# Minibinder mutations against the trigger factor PPIase domain

A glycine sits in one strand of this binding site, offering bare backbone on a surface rich in aromatic and aliphatic side chains. It belongs to the FKBP-type PPIase domain of trigger factor from Koribacter versatilis, the target of a 92-residue minibinder.

Target sequence: GDFVQISFEGRDKSDPEAKPVEVPSIMVELGGSNTVQEFTENLRGTKAGDEKTFDVVYPADYGDQRLAGKSVEYHVSVKSLKKKIFP

Starting binder: MSKKTRKRIIKEVFENLKEIILSIAKNQGVEDKKMLNGILNTIANLLLEADRVYVNEGIKIEKEEDLADFYYAYAAQKVIDFLILIFLKASQ

Predicted complex (target, then binder):
Amino acid sequence: GDFVQISFEGRDKSDPEAKPVEVPSIMVELGGSNTVQEFTENLRGTKAGDEKTFDVVYPADYGDQRLAGKSVEYHVSVKSLKKKIFP
Amino acid sequence: MSKKTRKRIIKEVFENLKEIILSIAKNQGVEDKKMLNGILNTIANLLLEADRVYVNEGIKIEKEEDLADFYYAYAAQKVIDFLILIFLKASQ
Repeated sequence: GDFVQISFEGRDKSDPEAKPVEVPSIMVELGGSNTVQEFTENLRGTKAGDEKTFDVVYPADYGDQRLAGKSVEYHVSVKSLKKKIFP
Repeated sequence: MSKKTRKRIIKEVFENLKEIILSIAKNQGVEDKKMLNGILNTIANLLLEADRVYVNEGIKIEKEEDLADFYYAYAAQKVIDFLILIFLKASQ
């Protein structure tokens, strides 16, 4: 899939006093096998400058048990888009 | 792309991700060195795994910056997960 460079804040919805974690830049592959579905679904079709807010509900069988079953609210800013680097 | 070049790019990607993780941990007051070292080791192994995928699947990438992007994207979700976990640790 396409690559999207994003910044984001994440917040644990189960803790109302939780402070968000702000990340300045990271590259994500939409539709990538390692990418959670909510990122792919919410960021597909976006353009640089777009902002999206969505929840990720990590499945109970998620590979990292510390996140399994958690709900995290992400606020994502799209910085740039790059078409698939390779077929 | 040569193995020497790929090793250099992997190191650069790792050092940048390490800086992001350690900077955020410092800003959140998280000083659990065992946890942070475990995170960094996992990321290093993911980048090596990404390189094995690159080689084994015959992926053709001609620009160094595009290869770096491939390595970043391969590790990205796990990096995101670890950043959230650093946040959860800070909330304890």

All structures and mutation effects described here came from computation, and none was measured experimentally. Each trial was compared with the parent sequence, meaning the best design up to that point. Mutated positions always belong to the binder.

## Trial 1: D to I at position 69

D69, in helix 3, lay against target F3 and formed a salt bridge with target K82. Predicted affinity hardly moved with isoleucine, and the parent sequence stayed. I69 touched target F3, M27 and K82, while binder D81 lost a hydrogen bond to target Y58. Added nonpolar contact may have offset the polar losses.

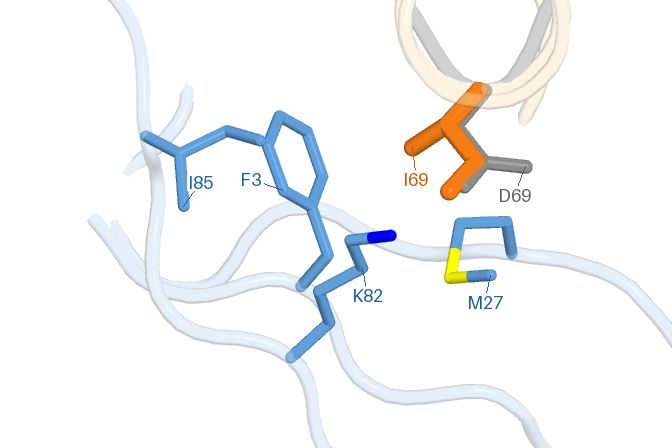
D to I at position 69, with the old side chain in gray, the new one in orange, and target F3, M27, K82 and I85 in blue. These views use one predicted model apiece and draw its polar contacts as dashes; the description keeps to bonds found in a majority of the models.

## Trial 2: Y to E at position 72 and L to I at position 85

In helix 3, Y72 only grazed target M27, and L85 rested on target R66 and L67. The modelled interaction got much stronger, and both mutations were carried forward. E72 contacted target I26 and M27 and hydrogen-bonded to the M27 backbone, while binder A73 gained contact with target M27 and V28. Binder I85 kept the leucine's partners. A closer fit along that target strand was a plausible cause, although this trial alone could not separate the mutations.

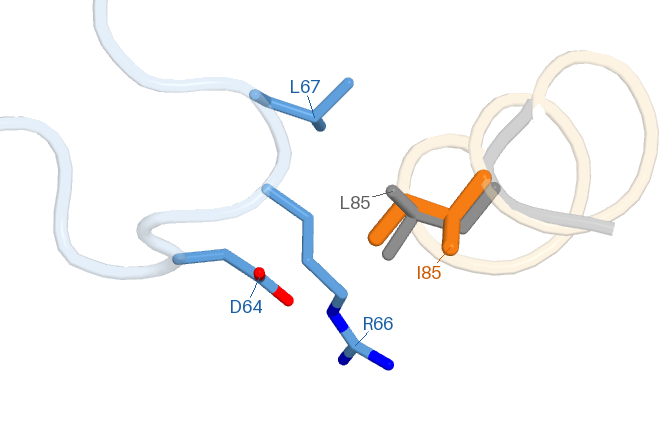
L to I at position 85, beside target D64, R66 and L67.

## Trial 3: A to K at position 73

A73, in helix 3, sat among target F3, M27, V28 and E29. Lysine was computed to be unfavorable and was dropped. It formed a salt bridge with target E29 and reached F86, but left M27 and V28, and binder D66 lost its salt bridge to target K82. The long side chain probably fitted poorly where a methyl group had allowed close approach.

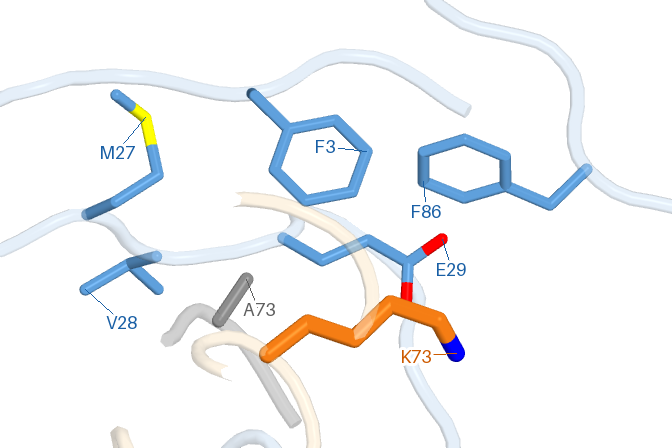
A to K at position 73, with target F3, M27, V28, E29 and F86.

## Trial 4: F to G at position 87

F87, late in helix 3, leaned on target V21. With glycine, predicted affinity rose sharply, giving a new parent sequence. G87 scarcely reached V21, but binder Q28 gained a hydrogen bond to the backbone of target P20. Glycine usually costs helix stability, so the likely explanation was that removing the ring let helix 1 settle against the target.

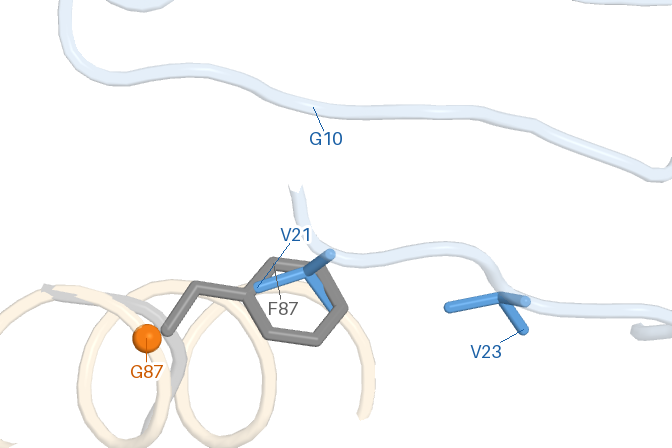
F to G at position 87, near target G10, V21 and V23.

## Trial 5: Y to G at position 74 and A to S at position 76

In helix 3, the backbone of binder Y74 hydrogen-bonded to target N34, and A76 touched target I26 and V28. Predicted affinity fell steeply, so neither mutation was kept. G74 made only marginal contact with N34. S76 bonded to the target M27 backbone but lost V28, and binder A73 lost both M27 and V28. Two residues less suited to a helix may have loosened this stretch.

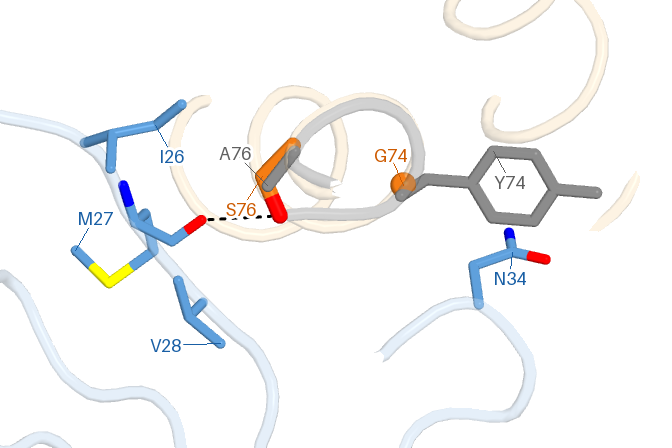
Y to G at position 74 and A to S at position 76, with target I26, M27, V28 and N34.

## Trial 6: L to T at position 83

L83, in helix 3, contacted target V23. Threonine was computed to be favorable and joined the parent sequence. T83 touched both target V21 and V23. In helix 1, I20 replaced I24 against V23, and Q28 gained contact with V21 and a hydrogen bond to the target K19 backbone. As at position 87, a smaller residue seemed to make room for helix 1.

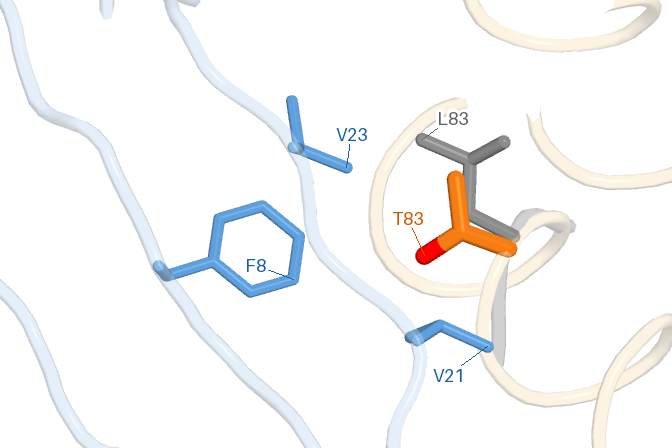
L to T at position 83, beside target F8, V21 and V23.

## Trial 7: I to T at position 84

I84, in helix 3, nestled against G10, the target's strand glycine, and against target L67, V72 and Y74. The modelled interaction got far weaker, and isoleucine stayed. T84 hydrogen-bonded to target Y74 but no longer reached G10, and binder Q28 lost its recently gained contacts. A hydrogen bond apparently could not replace the filling of this nonpolar hollow.

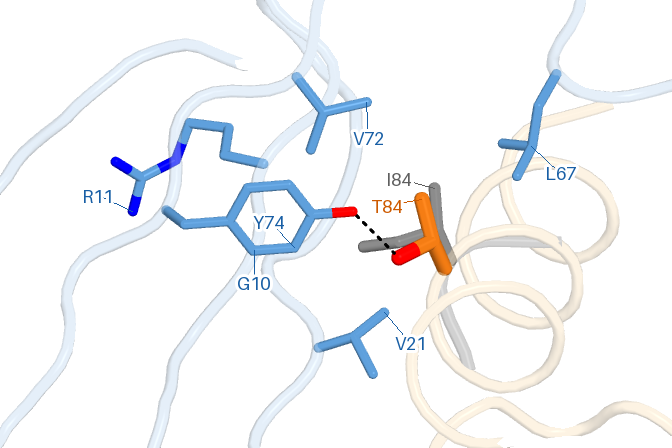
I to T at position 84, among target G10, L67, V72 and Y74.

## Trial 8: S to N at position 91

S91, at the end of helix 3, brushed target D15 and A18. The mutation left predicted affinity about level and was not retained. N91 made fuller contact with A18, probably too peripheral to matter.

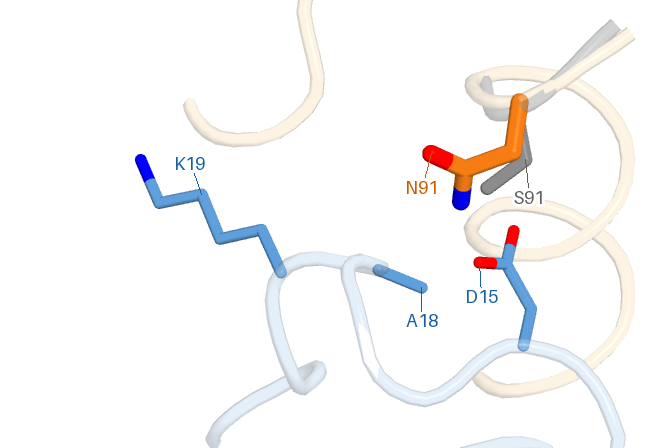
S to N at position 91, near target D15, A18 and K19.

## Trial 9: D to L at position 81

D81, in helix 3, hydrogen-bonded to target Y58 and Y62 and touched L67. Predicted affinity decreased with leucine, so the parent sequence stood. L81 lay against all three, but its side chain could not accept bonds from the tyrosine hydroxyls, a likely reason for the loss. Binder Q28 and Q77 also each lost a hydrogen bond to the target backbone.

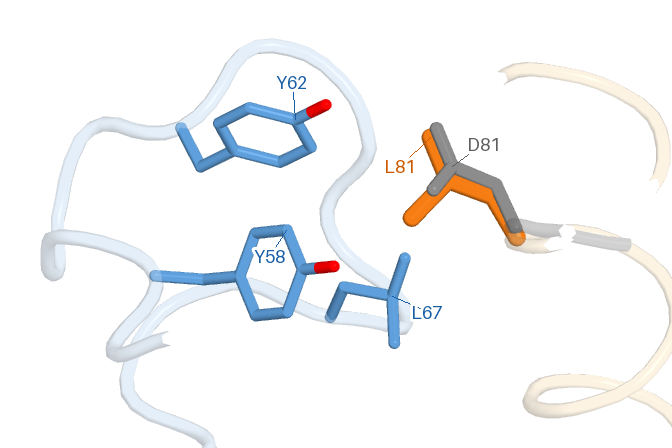
D to L at position 81, with target Y58, Y62 and L67.

## Trial 10: E to S at position 65 and F to Y at position 70

Early in helix 3, E65 formed a salt bridge with target K82, while F70 skimmed target F3 and I85. The pair was computed to be roughly neutral and was set aside. S65 gave up the salt bridge and Y70 met target F86, changes that may have been minor or may have cancelled.

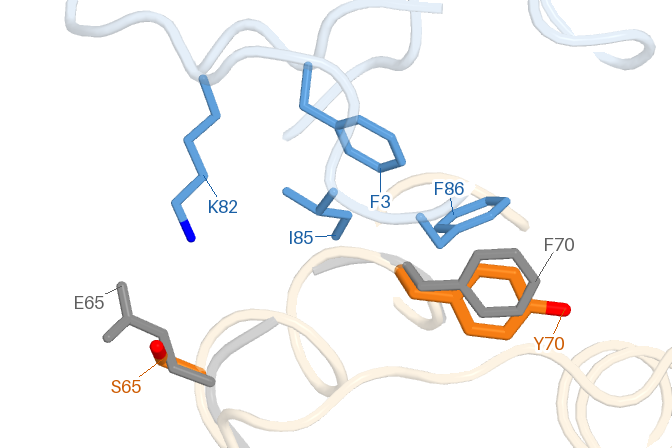
E to S at position 65 and F to Y at position 70, with target F3, K82, I85 and F86.

## Trial 11: N to D at position 27

N27, in helix 1, hydrogen-bonded to target K19 through both backbone and side chain. The modelled interaction held steady, and asparagine remained. D27 kept the backbone bond and formed a salt bridge with K19, apparently an even trade.

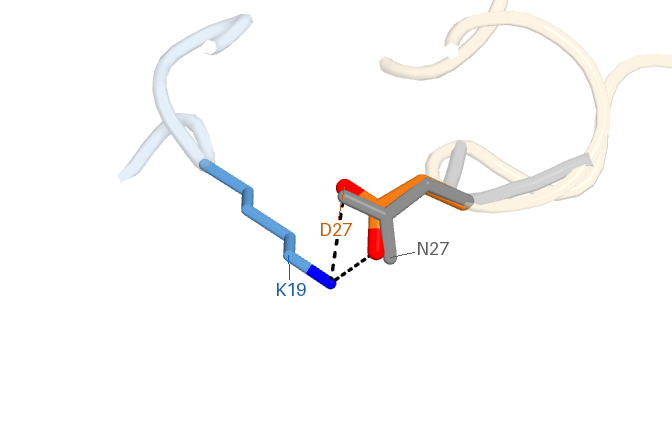
N to D at position 27, beside target K19.

## Trial 12: M to F at position 35 and E to S at position 65

M35, in helix 2, lay at the fringe of target R66, and E65 paired with target K82. No real change in predicted affinity followed, and neither mutation was kept. F35 remained marginal and S65 again lost the salt bridge, suggesting that neither position contributed much.

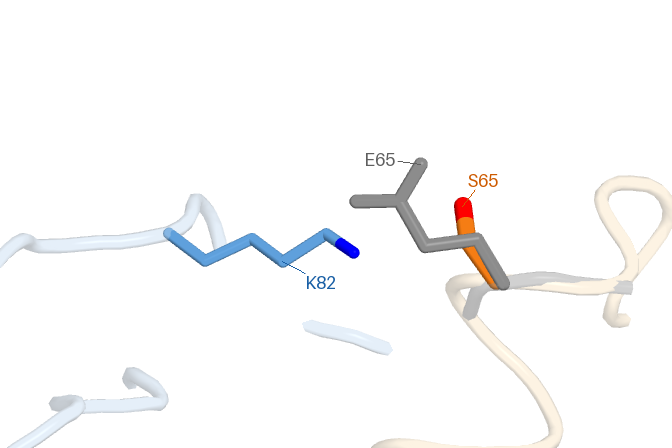
E to S at position 65, beside target K82.

## Trial 13: K to Y at position 60

K60, in the loop before helix 3, made glancing contact with target I85, F86 and P87. Tyrosine was computed to make little difference, leaving the parent sequence unchanged. Its ring rested on P87, the end of the target chain, where contact probably offered little.

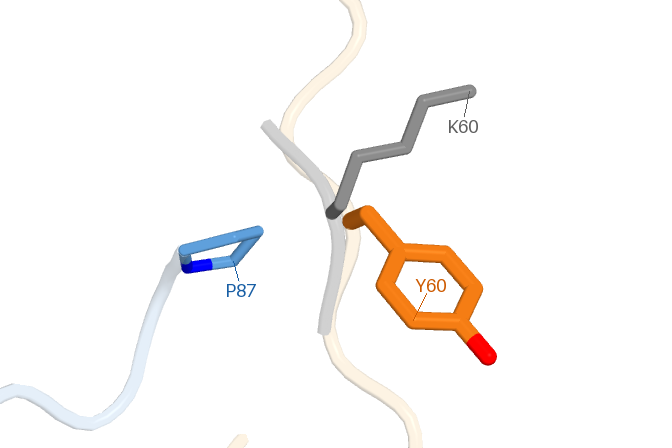
K to Y at position 60, near target P87.

## Trial 14: I to R at position 24

I24, in helix 1, sat against target V21. Arginine was computed to be strongly unfavorable and was discarded. R24 still touched V21 and bonded to the target P20 backbone, but binder N27 lost its backbone bond to target K19, and binder Q28 lost its bonds to K19 and P20. The long, charged side chain seemed to disrupt more than it supplied.

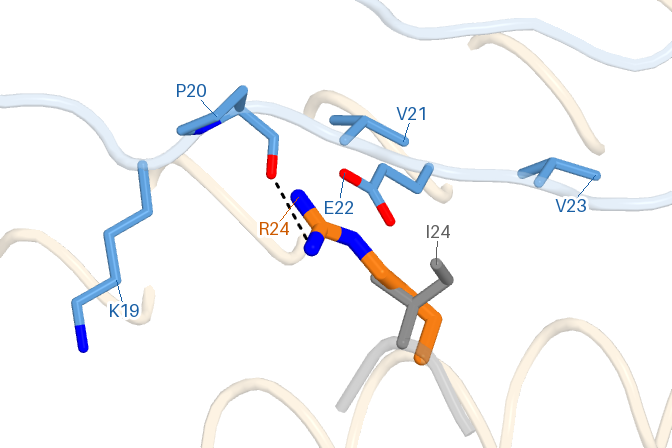
I to R at position 24, with target K19, P20, V21, E22 and V23.

## Trial 15: Q to F at position 77

Q77, in helix 3, lay along target N34, T35 and V36 and hydrogen-bonded to the V36 backbone. Predicted affinity was much the same, so glutamine stayed. F77 contacted target V28, T35, V36 and F39, and this hydrophobic packing may have compensated for the missing bond.

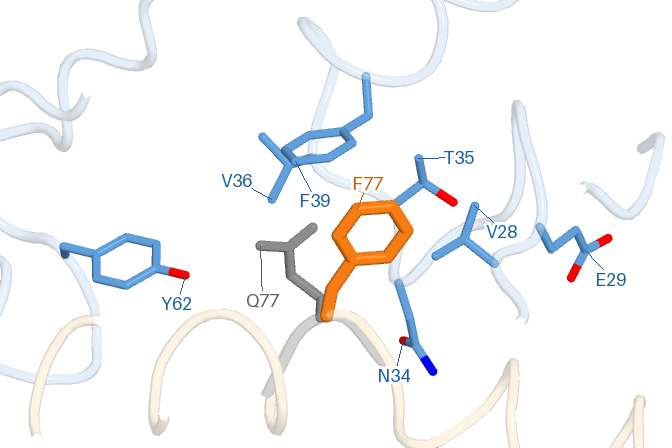
Q to F at position 77, among target V28, N34, T35, V36 and F39.

## Trial 16: I to L at position 85

Binder I85 rested on target R66 and L67. Restoring leucine left the modelled interaction about as strong, and the parent sequence kept isoleucine. L85 had the same partners. The isomers looked interchangeable, which pointed to E72 as the likely source of the gain in trial 2.

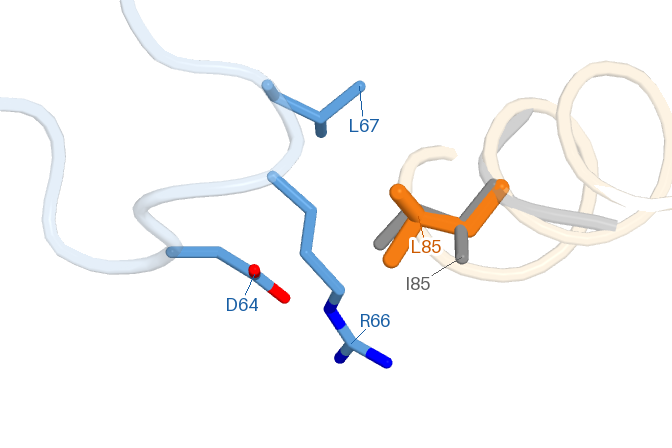
I to L at position 85, beside target D64, R66 and L67.

## Trial 17: I to V at position 20

I20, in helix 1, touched target V23. Predicted affinity neither rose nor fell appreciably, and valine was not adopted. V20 preserved the contact, so the extra carbon appeared dispensable.

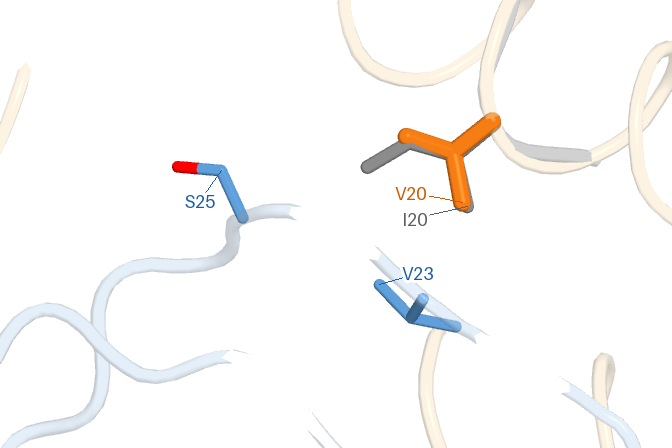
I to V at position 20, near target V23 and S25.

## Trial 18: A to S at position 76 and K to R at position 78

In helix 3, A76 contacted target I26 and V28, while K78 hardly reached target D64. Together the mutations were computed to be neutral and were not carried forward. S76 again traded V28 for a bond to the target M27 backbone. R78 formed a salt bridge with D64 but approached the like charge of target R66. This cast suspicion on G74 in trial 5, although R78 could have masked a cost of serine.

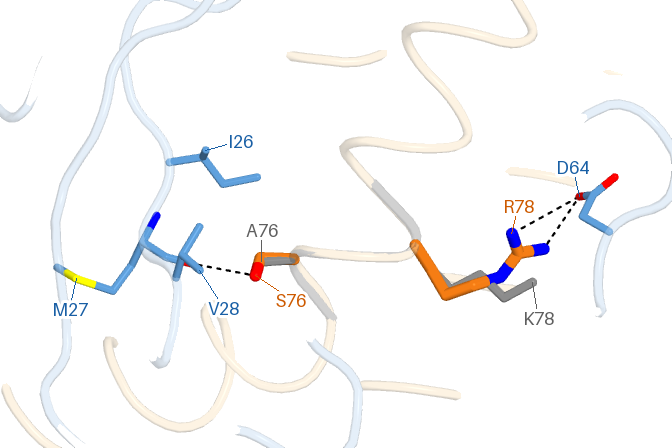
A to S at position 76 and K to R at position 78, with target I26, M27, V28 and D64.

## Trial 19: E to S at position 65

E65, the salt-bridge partner of target K82, was here mutated alone. Predicted affinity was essentially unchanged, as was the parent sequence. S65 lost the bridge, and distant binder S91 gained a hydrogen bond to target D15. Binder D66 and D69 also paired with K82 in the parent sequence, which may have made E65 redundant.

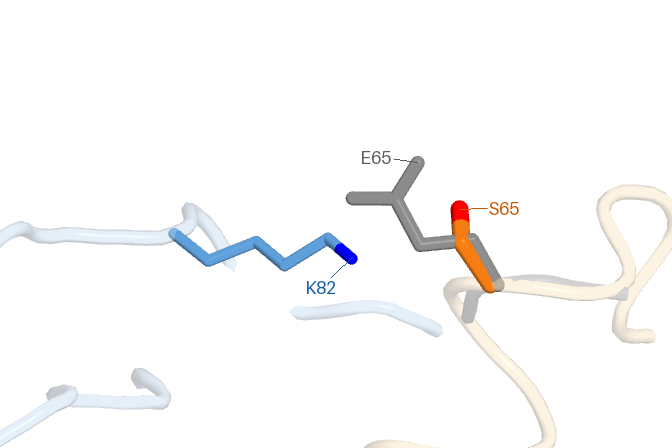
E to S at position 65, with target K82.

## The best design and what this target wants

The best design came from trial 6. It carried E72, T83, I85 and G87, and its predicted affinity was far above that of the start.

Final binder: MSKKTRKRIIKEVFENLKEIILSIAKNQGVEDKKMLNGILNTIANLLLEADRVYVNEGIKIEKEEDLADFYEAYAAQKVIDFTIIIGLKASQ

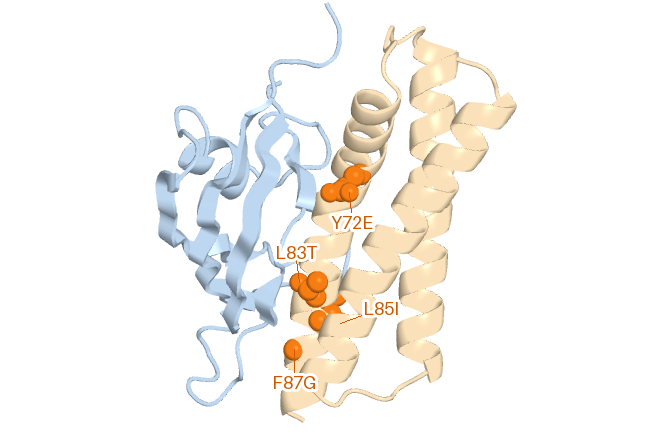
The whole final complex, with the target in pale blue, the binder in pale orange and side chains that differ from the start as orange spheres.

The predictions favored an interface built on helix 3, with a hydrophobic residue at position 84 filling the space over target G10 and a hydrogen-bond acceptor at 81 facing target Y58 and Y62. Binder I80 contacted target F8, F39 and Y74, though it was never varied. Along target I26 to V28, the preferred combination was glutamate at 72 and a small alanine at 73. Smaller side chains were also favored at 83 and 87, probably because they let helix 1, with isoleucine at 24, hydrogen-bond to target K19 and P20.

The models argued against long, positive residues at 24 and 73, threonine at 84, leucine at 81, and glycine at 74 combined with serine at 76. They tolerated glutamine or phenylalanine at 77, either leucine or isoleucine at 85, and the substitutions tried around the rim. A new salt bridge or hydrogen bond was no guarantee of higher predicted affinity, especially when neighboring contacts were lost.